Improving a minibinder against a pentapeptide repeat-containing protein

The target is a pentapeptide repeat-containing protein from Corynebacterium mastitidis.

Target sequence: MPLNFCGKNVSILESYSGEDFSHQNLDMLSAYGLTIENVSFKGSSLRHAGFTLSTLINVDFTDADLRDAWLDDTELDGCIFTNADLRGAKLEMSNITPEQLRSARTDETTRLHC

Starting binder sequence: SERRRRKKEQLQRALRELQVAVEDAKRRLEAAGIEPTPEALYEANSETAIEIARRNRVPSRHITGQTLLDIIAAALQ

Predicted structure:
């Protein structure tokens, strides 16, 4: 069943690839439980966006504002977080790597543990 | 992981149940001669969404709010 993802109908069980959502206001985006591959959010605002339980493969978050975003229980294989803002982001049970974290802005509000 | 897969299945089931509830609410409003506006459907389903989340063991934030609005928008296409 489709959900409305960035103005597009998407299926929870499908892989979505090649879309460019760069430099957009996507605050509070509802993207729970999706499989997303080779998508750009470069420079986008994603404050409070919901990615819980999503599988994100080669997704580009360069310069993205991810403050207070829900990234818990995500797979983040090949995702780029260069200069992304992860303050307040919830990353519990994700597979974010130390390298991905070092490339991003974090502080004590960034949630990394269960 | 198996835990993650089970949580994803719970979320998917909750979302399907909410879609059915929104469609049912739309039919009830139409039968009563009431225009099924986004506002009317949101109000008709806000408590139901919370209950759907609870019974599927999904945090309500994943089912209410923008998610409910997205499902309503799809029902009104």
């Amino acid at each position: 069943m489709p959900l409305n993802f960035c103005g597009k109908n998407v299926s929870i069980l499908e892989s979505y690839s090649g879309e460019d959502f760069s430099h957009q206001n996507l605050d509070m985006l509802s993207a729970y439980g999706l499989t997303i591959e080779n998508v750009s959010f470069k420079g986008s605002s994603l404050r409070h966006a919901g990615f819980t339980l999503s599988t994100l493969i080669n997704v580009d978050f360069t310069d993205a504002d991810l403050r207070d975003a829900w990234l818990d229980d995500t797979e983040l294989d090949g995702c780029i977080f260069t200069n992304a803002d992860l303050r307040g982001a919830k990353l519990e049970m994700s597979n974010i790597t130390p390298e991905q974290l070092r490339s991003a802005r974090t502080d004590e509000t960034t949630r990394l543990h269960c | 992981s198996e835990r993650r897969r089970r949580k994803k299945e719970q979320l998917q089931r909750a979302l399907r149940e909410l879609q059915v509830a929104v469609e049912d609410a739309k039919r009830r409003l139409e039968a009563a001669g009431i225009e099924p506006t986004p506002e009317a459907l949101y109000e008709a389903n806000s408590e139901t969404a919370i209950e759907i989340a609870r019974r599927n063991r999904v945090p309500s934030r994943h089912i209410t709010g923008q998610t409910l609005l997205d499902i309503i928008a799809a029902a009104l296409q």

All structures and binding effects described here, however plausible, are computed and have not been measured.

Step 1 applies R4Y+K8H+H62W to the starting design, and the variant ranks far lower. In the binder's first helix, Arg4 forms a salt bridge with target Glu75 and hydrogen bonds to target Thr55 and the backbone of Leu53, Ser54 and Asp73. Binder Lys8 lies against target Gly33, and binder His62, in a loop, against target Tyr32 and Thr52. The variant cannot be placed reliably on the target. Tyrosine's inability to reproduce the arginine network is a plausible cause, though the mutations are not separated. The starting design remains the current lead.

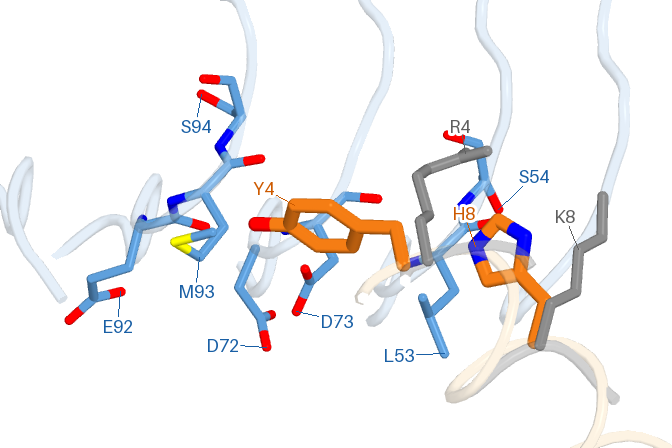
R4Y and K8H overlaid on the earlier pose near target Leu53, Ser54 and Asp73, with old side chains in gray, new ones in orange and target residues in blue. Dashes in these pictures mark polar contacts in a single prediction; some don't hold up in repeat predictions, and the text doesn't count them.

Step 2, R3K+K7Y+R61H, underperforms in silico. In the current lead, Arg3 and Lys7 pair with target Asp73, while the loop residue Arg61 pairs with target Asp72 and leans on Trp70. No dependable binding mode emerges for the variant. Tyrosine and histidine are mostly uncharged, so they probably complement this acidic patch less well. The mutations are dropped.

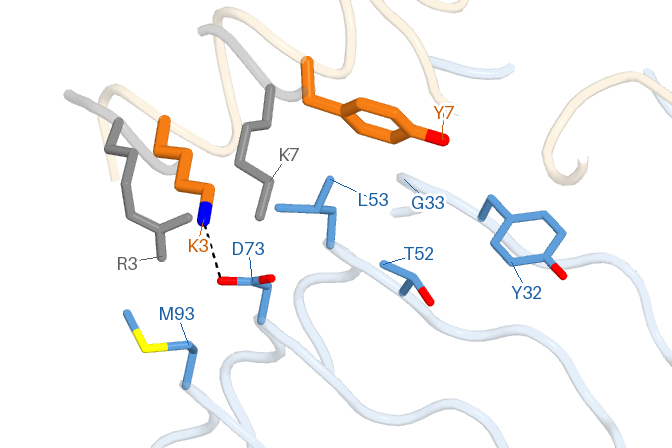
K7Y and R3K, with target Tyr32, Leu53 and Asp73.

Step 3 makes the single mutation H62L, which is predicted to strengthen binding greatly. Binder Leu62 sits against target Tyr32 and Thr52, just as histidine did. Elsewhere, binder Ile71 now meets target Ile12, while binder Gln12 and Gln19 lose their packing with target Ile12 and Met1, respectively. Since the partners of position 62 are unchanged, the likely lesson is that this spot prefers an aliphatic side chain to a polar ring, which is costly to strip of water. This variant becomes the current lead.

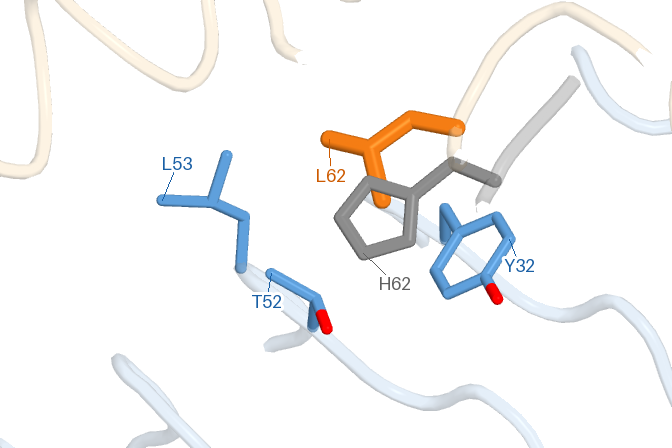
H62L, with target Tyr32, Thr52 and Leu53.

In step 4, Q66M leaves the ranking about the same. Gln66, in the binder's third helix, rests on target Ser30, whereas methionine only grazes target Met28 and Ser30. The glutamine contact appears to matter little, and the mutation is not kept.

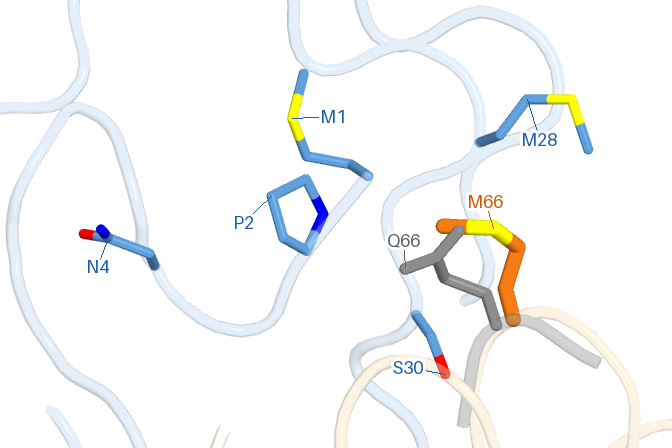
Q66M, with target Asn4, Met28 and Ser30.

Step 5 tries R4K+R61E+L62M and ranks lower. Binder Lys4 merely lies against target Asp73, without the arginine's hydrogen bonds or salt bridge. Binder Glu61 loses the links to target Thr52, Trp70 and Asp72 and only brushes Tyr32. Binder Met62 keeps the leucine's partners, so the arginine replacements are the likelier cause. Binder Lys8 and Ile71 also lose contacts, with target Thr55 and Ile12 respectively. Notice that lysine preserves the charge at position 4 but not the network, presumably because it lacks arginine's broad array of hydrogen bond donors.

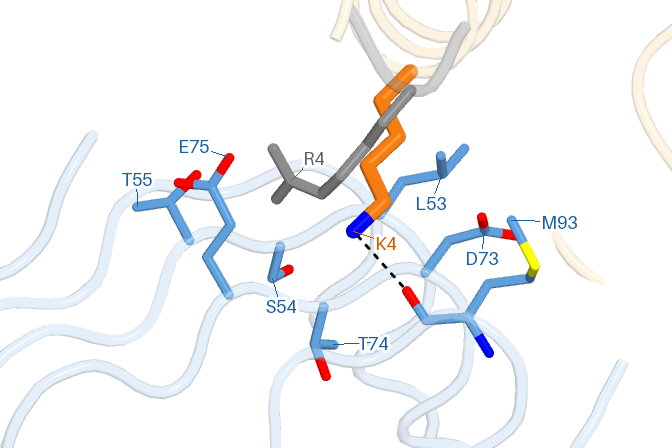
R4K, with target Leu53, Thr55, Asp73 and Glu75.

Step 6, A73V, makes no appreciable difference in silico. Ala73, in the binder's third helix, is only just within reach of target Asn9, and valine finds no consistent partner. Extra nonpolar bulk seems to have little to work with here, and alanine stays.

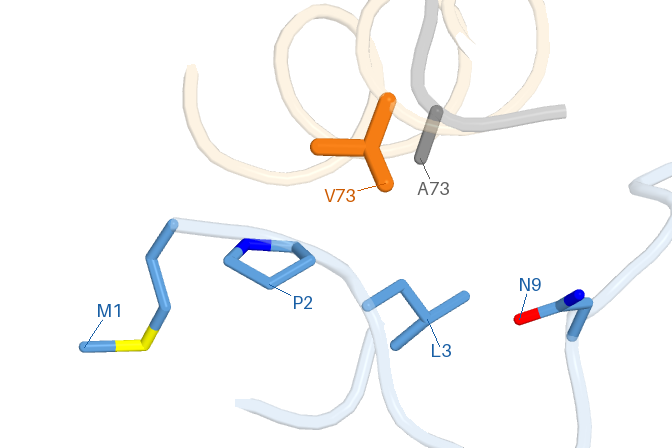
A73V, with target Pro2, Leu3 and Asn9.

Step 7 combines L15M+R61D+L62R and is predicted to weaken binding greatly. In the current lead, Leu15 touches target Ile12, Arg61 pairs with target Asp72, and Leu62 covers target Tyr32 and Thr52. The variant's placement is too uncertain to read new contacts. An acid facing target Asp72 and a charge at a site that suits leucine could both contribute.

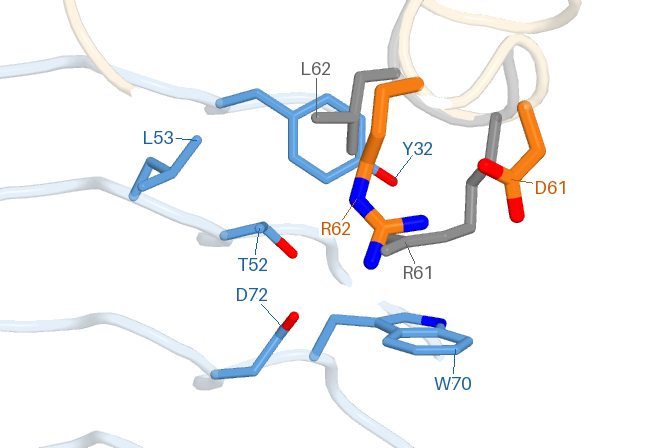
L62R and R61D overlaid on the earlier pose, with target Tyr32, Thr52, Trp70 and Asp72.

Step 8, K8R+R28E+Q66N, outperforms the current lead in silico. Binder Lys8 was hydrogen bonding to target Thr35 and Thr55. Arg8 keeps the bond to target Thr35 and reaches the target backbone at Gly33, Leu34 and Leu53. Binder Asn66 trades packing against target Ser30 for a hydrogen bond to the backbone of Met28, while binder position 28 has no lasting contact before or after. The new backbone bonds plausibly explain the gain, but no single mutation can be credited. All three are carried forward.

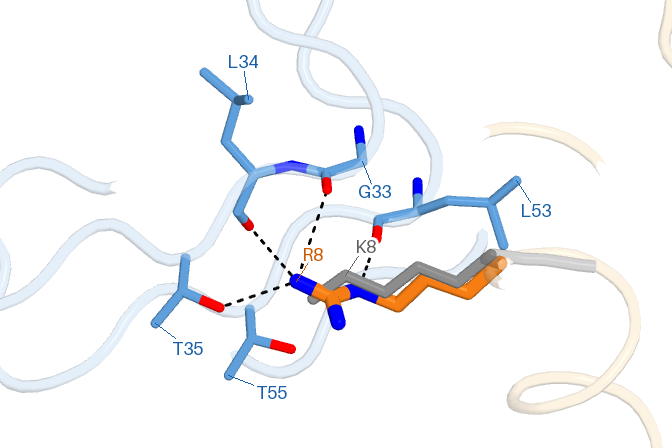
K8R, with target Gly33, Leu34, Thr35, Leu53 and Thr55.

With L62A in step 9, the design ranks about level with the current lead. Binder Ala62 still touches target Tyr32 but no longer reaches Thr52. This refines the reading of step 3: the gain there may owe more to removing histidine than to leucine's size. Leucine is retained.

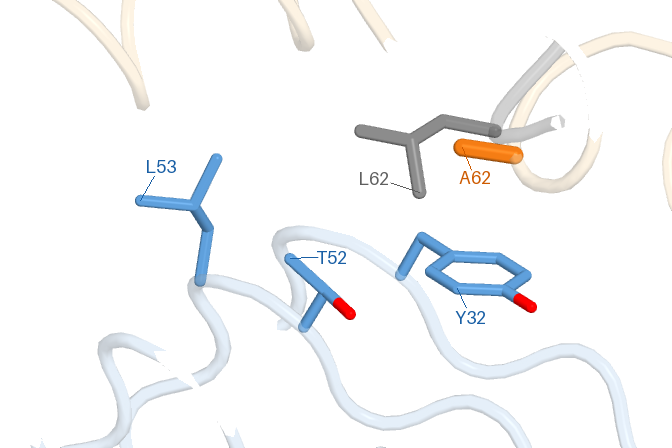
L62A, with target Tyr32, Thr52 and Leu53.

Step 10 introduces K7L+R13Q+L15K, and the design ranks higher. Binder Leu7 stays against target Leu53 but gives up the salt bridge to Asp73. Binder Lys15 exchanges a nonpolar contact with target Ile12 for hydrogen bonds to the backbone of Ser11 and Tyr32. Binder position 13 makes no regular contact in either form. Target Leu53 also gains packing from binder Arg4 and loses it from binder Leu11. Backbone hydrogen bonding again accompanies an improvement, although the individual contributions are unknown. The triple mutant becomes the current lead.

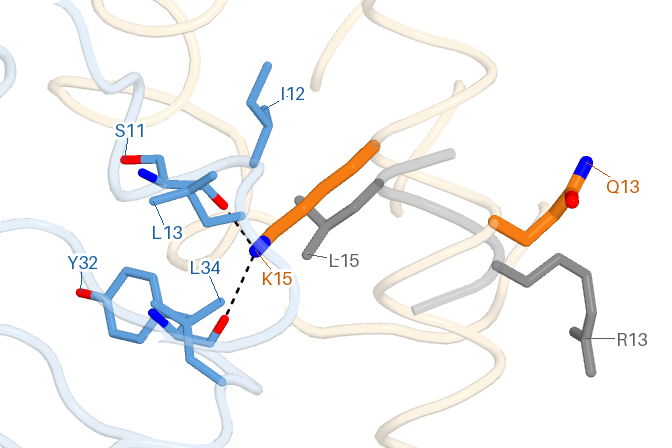
L15K and R13Q, with target Ser11, Ile12 and Tyr32.

Step 11, R4Y+L11F+L62S, underperforms by a wide margin in silico. It removes the binder's Arg4 and alters its Leu11 and Leu62, which both rest on target Tyr32. With no trustworthy model of the complex, the cause is uncertain, but the result echoes step 1, which also contained R4Y.

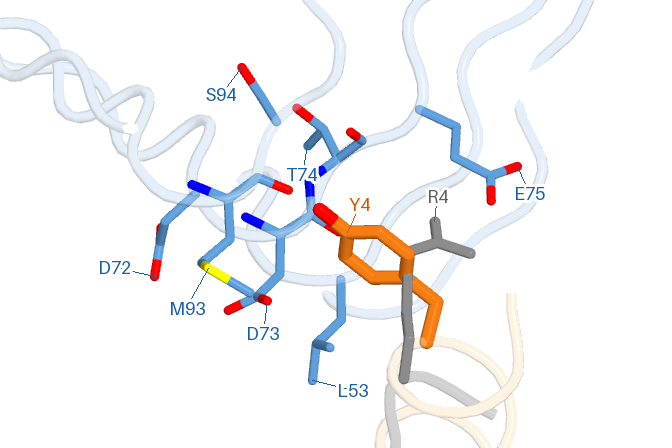
R4Y overlaid on the earlier pose, with target Leu53, Asp73 and Glu75.

Step 12 tests A73S, and predicted binding is essentially unchanged. Like alanine, serine only skims target Leu3 and Asn9. Together with step 6, this suggests a peripheral position that tolerates small side chains. The current lead stands.

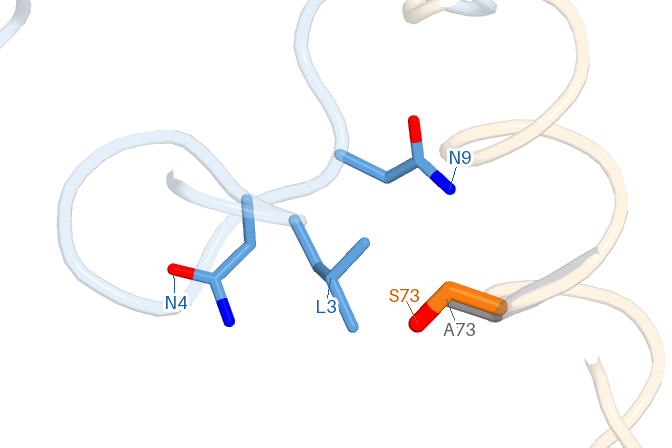
A73S, with target Leu3, Asn4 and Asn9.

In step 13, R8D ranks far lower. Binder Arg8 hydrogen bonds to target Thr35 and the backbone of Leu34 and Leu53, whereas the aspartate variant settles into no reliable arrangement. Here the effect belongs to one position. Aspartate is short and negatively charged, and its side chain cannot donate hydrogen bonds to backbone carbonyls, which probably explains the loss.

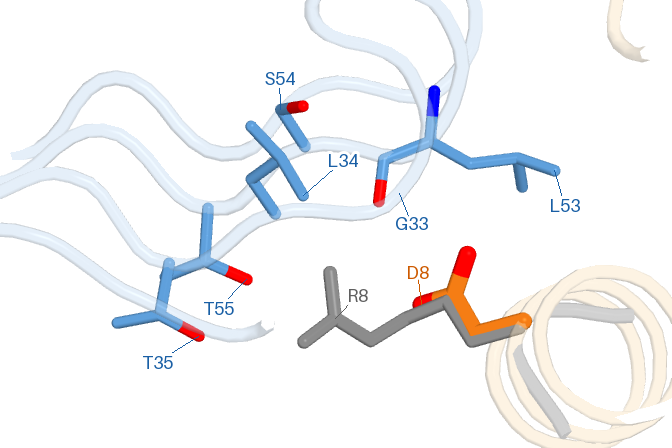
R8D overlaid on the earlier pose, with target Leu34, Thr35 and Leu53.

Step 14, L7N+L62M+L69M, performs on a par with the current lead in silico. Binder Asn7 still meets target Leu53, and binder Met62 still meets target Tyr32 and Thr52. In the third helix, binder position 69 shifts from target Leu3 to Pro2. Packing is largely preserved, consistent with some latitude at these sites. None of the mutations is adopted.

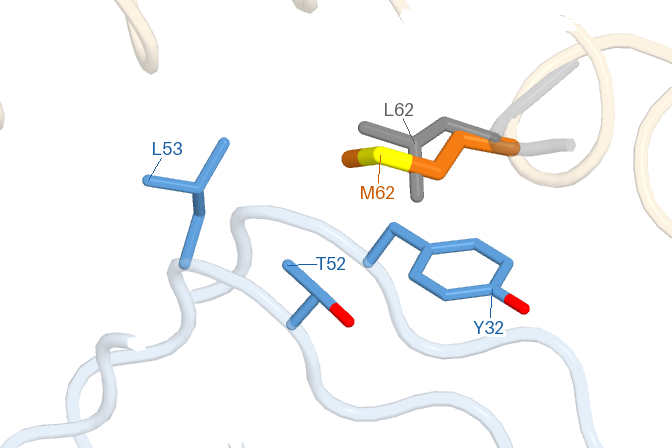
L62M, with target Tyr32, Thr52 and Leu53.

Step 15 makes R4T+Q12N+K15E, a set predicted to weaken binding sharply. Binder Gln12 has only a marginal contact with target Glu14, but binder Arg4 and Lys15 both donate hydrogen bonds to the target backbone. The variant's own contacts cannot be assigned with confidence. Threonine is probably too short to stand in for arginine, and glutamate replaces a positive donor with a negative acceptor, so either could be responsible.

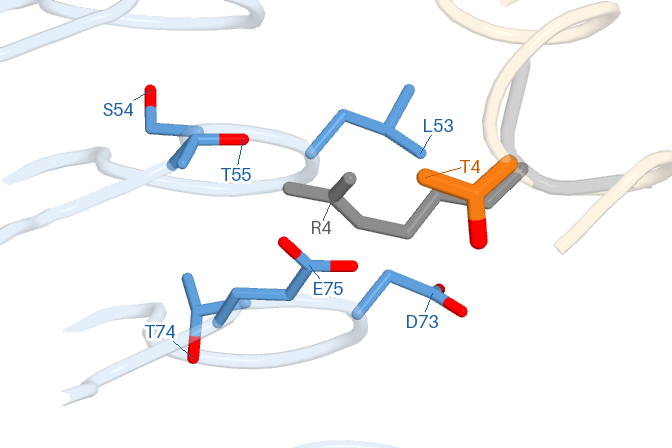
R4T overlaid on the earlier pose, with target Ser54, Thr55, Asp73 and Glu75.

Step 16, L11I+D70H+A73M, ranks far below the current lead. Binder position 11 moves from target Tyr32 to Leu53. Binder Asp70 had a hydrogen bond to target Ser11 and lay against Leu3, whereas His70 lies against target Phe5 and Ser30. Binder Met73 also reaches target Phe5, and binder Ile71 slips from target Ile12 to Leu13. The third helix seems to sit differently, and the new contacts apparently do not make up for those displaced.

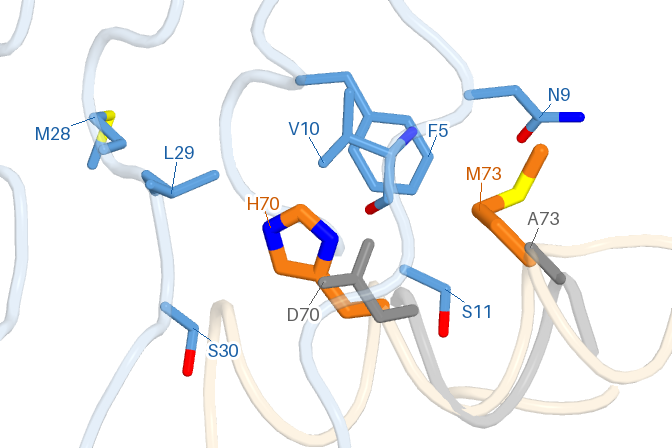
D70H and A73M, with target Phe5, Asn9, Ser11 and Ser30.

In step 17, R61D alone underperforms heavily in silico. Binder Arg61 hydrogen bonds to target Thr52, lies against Trp70 and forms a salt bridge with Asp72. Aspartate holds none of these contacts, probably because it lacks the reach and is repelled by the target's acid. This supports the suspicion that an acid at position 61 contributed to the declines in steps 5 and 7.

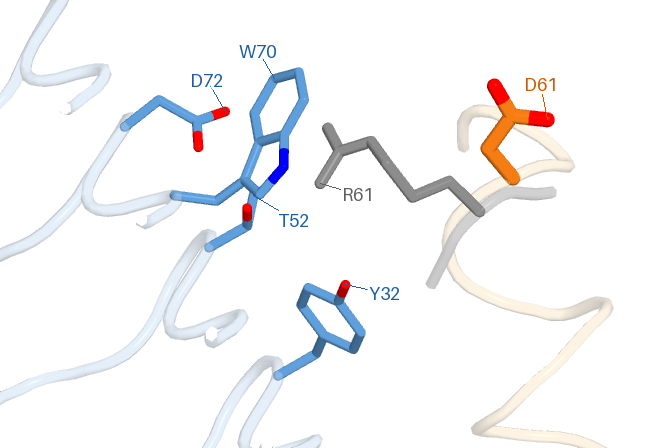
R61D, with target Tyr32, Thr52, Trp70 and Asp72.

Step 18 applies R4V+L7F+L62F and ranks far lower. Valine cannot supply the polar contacts of binder Arg4, and the phenylalanines may crowd the places where leucines met target Leu53, Tyr32 and Thr52. The complex is too poorly defined to distinguish these explanations.

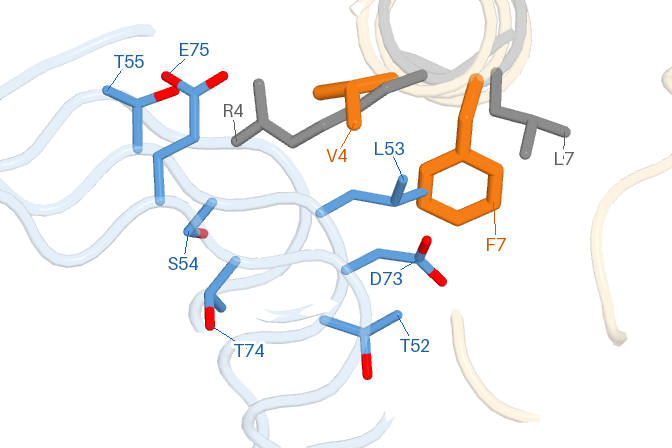
R4V and L7F overlaid on the earlier pose, with target Leu53, Thr55, Asp73 and Glu75.

The best design overall is the one from step 10, carrying K7L+K8R+R13Q+L15K+R28E+H62L+Q66N. It ranks far higher than the start, and its interface is predicted with confidence.

Final binder sequence: SERRRRLREQLQQAKRELQVAVEDAKRELEAAGIEPTPEALYEANSETAIEIARRNRVPSRLITGNTLLDIIAAALQ

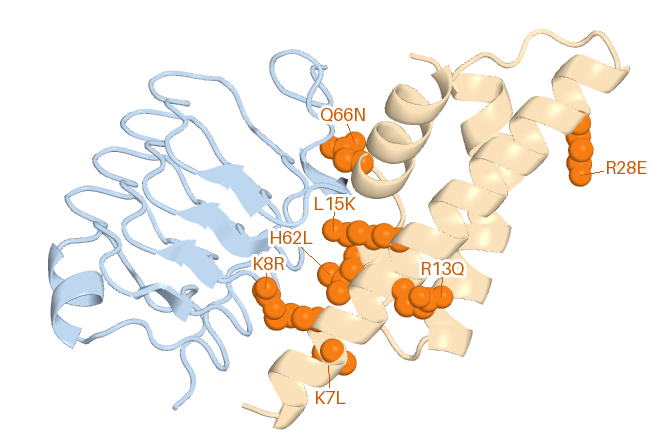
The whole final complex, with the target in pale blue, the binder in pale orange and side chains that differ from the start as orange spheres.

Against this target, the predictions favor long, positively charged hydrogen bond donors. Binder Arg4 engages target Glu75, Thr55 and nearby backbone, binder Arg8 engages target Thr35 and nearby backbone, and binder Arg61 engages target Thr52, Trp70 and Asp72. Single mutations support the importance of positions 8 and 61. Every replacement of Arg4 also ranks lower, though always alongside other mutations. Binder Lys15 and Asn66 add further bonds to the target backbone, each as part of a favorable combination.

Near target Tyr32 and Leu53, the predictions favor modest nonpolar side chains, with leucine at binder positions 7, 11 and 62. Position 62 also accepts alanine, and methionine there is tolerated together with asparagine at position 7. In the binder's third helix, Asp70 and Ile71 are worth keeping against target Ser11 and Ile12, while small substitutions at binder position 73 offer little. The predictions argue against aspartate at binder positions 8 and 61, histidine at 62 and, with less certainty, any substitute for Arg4.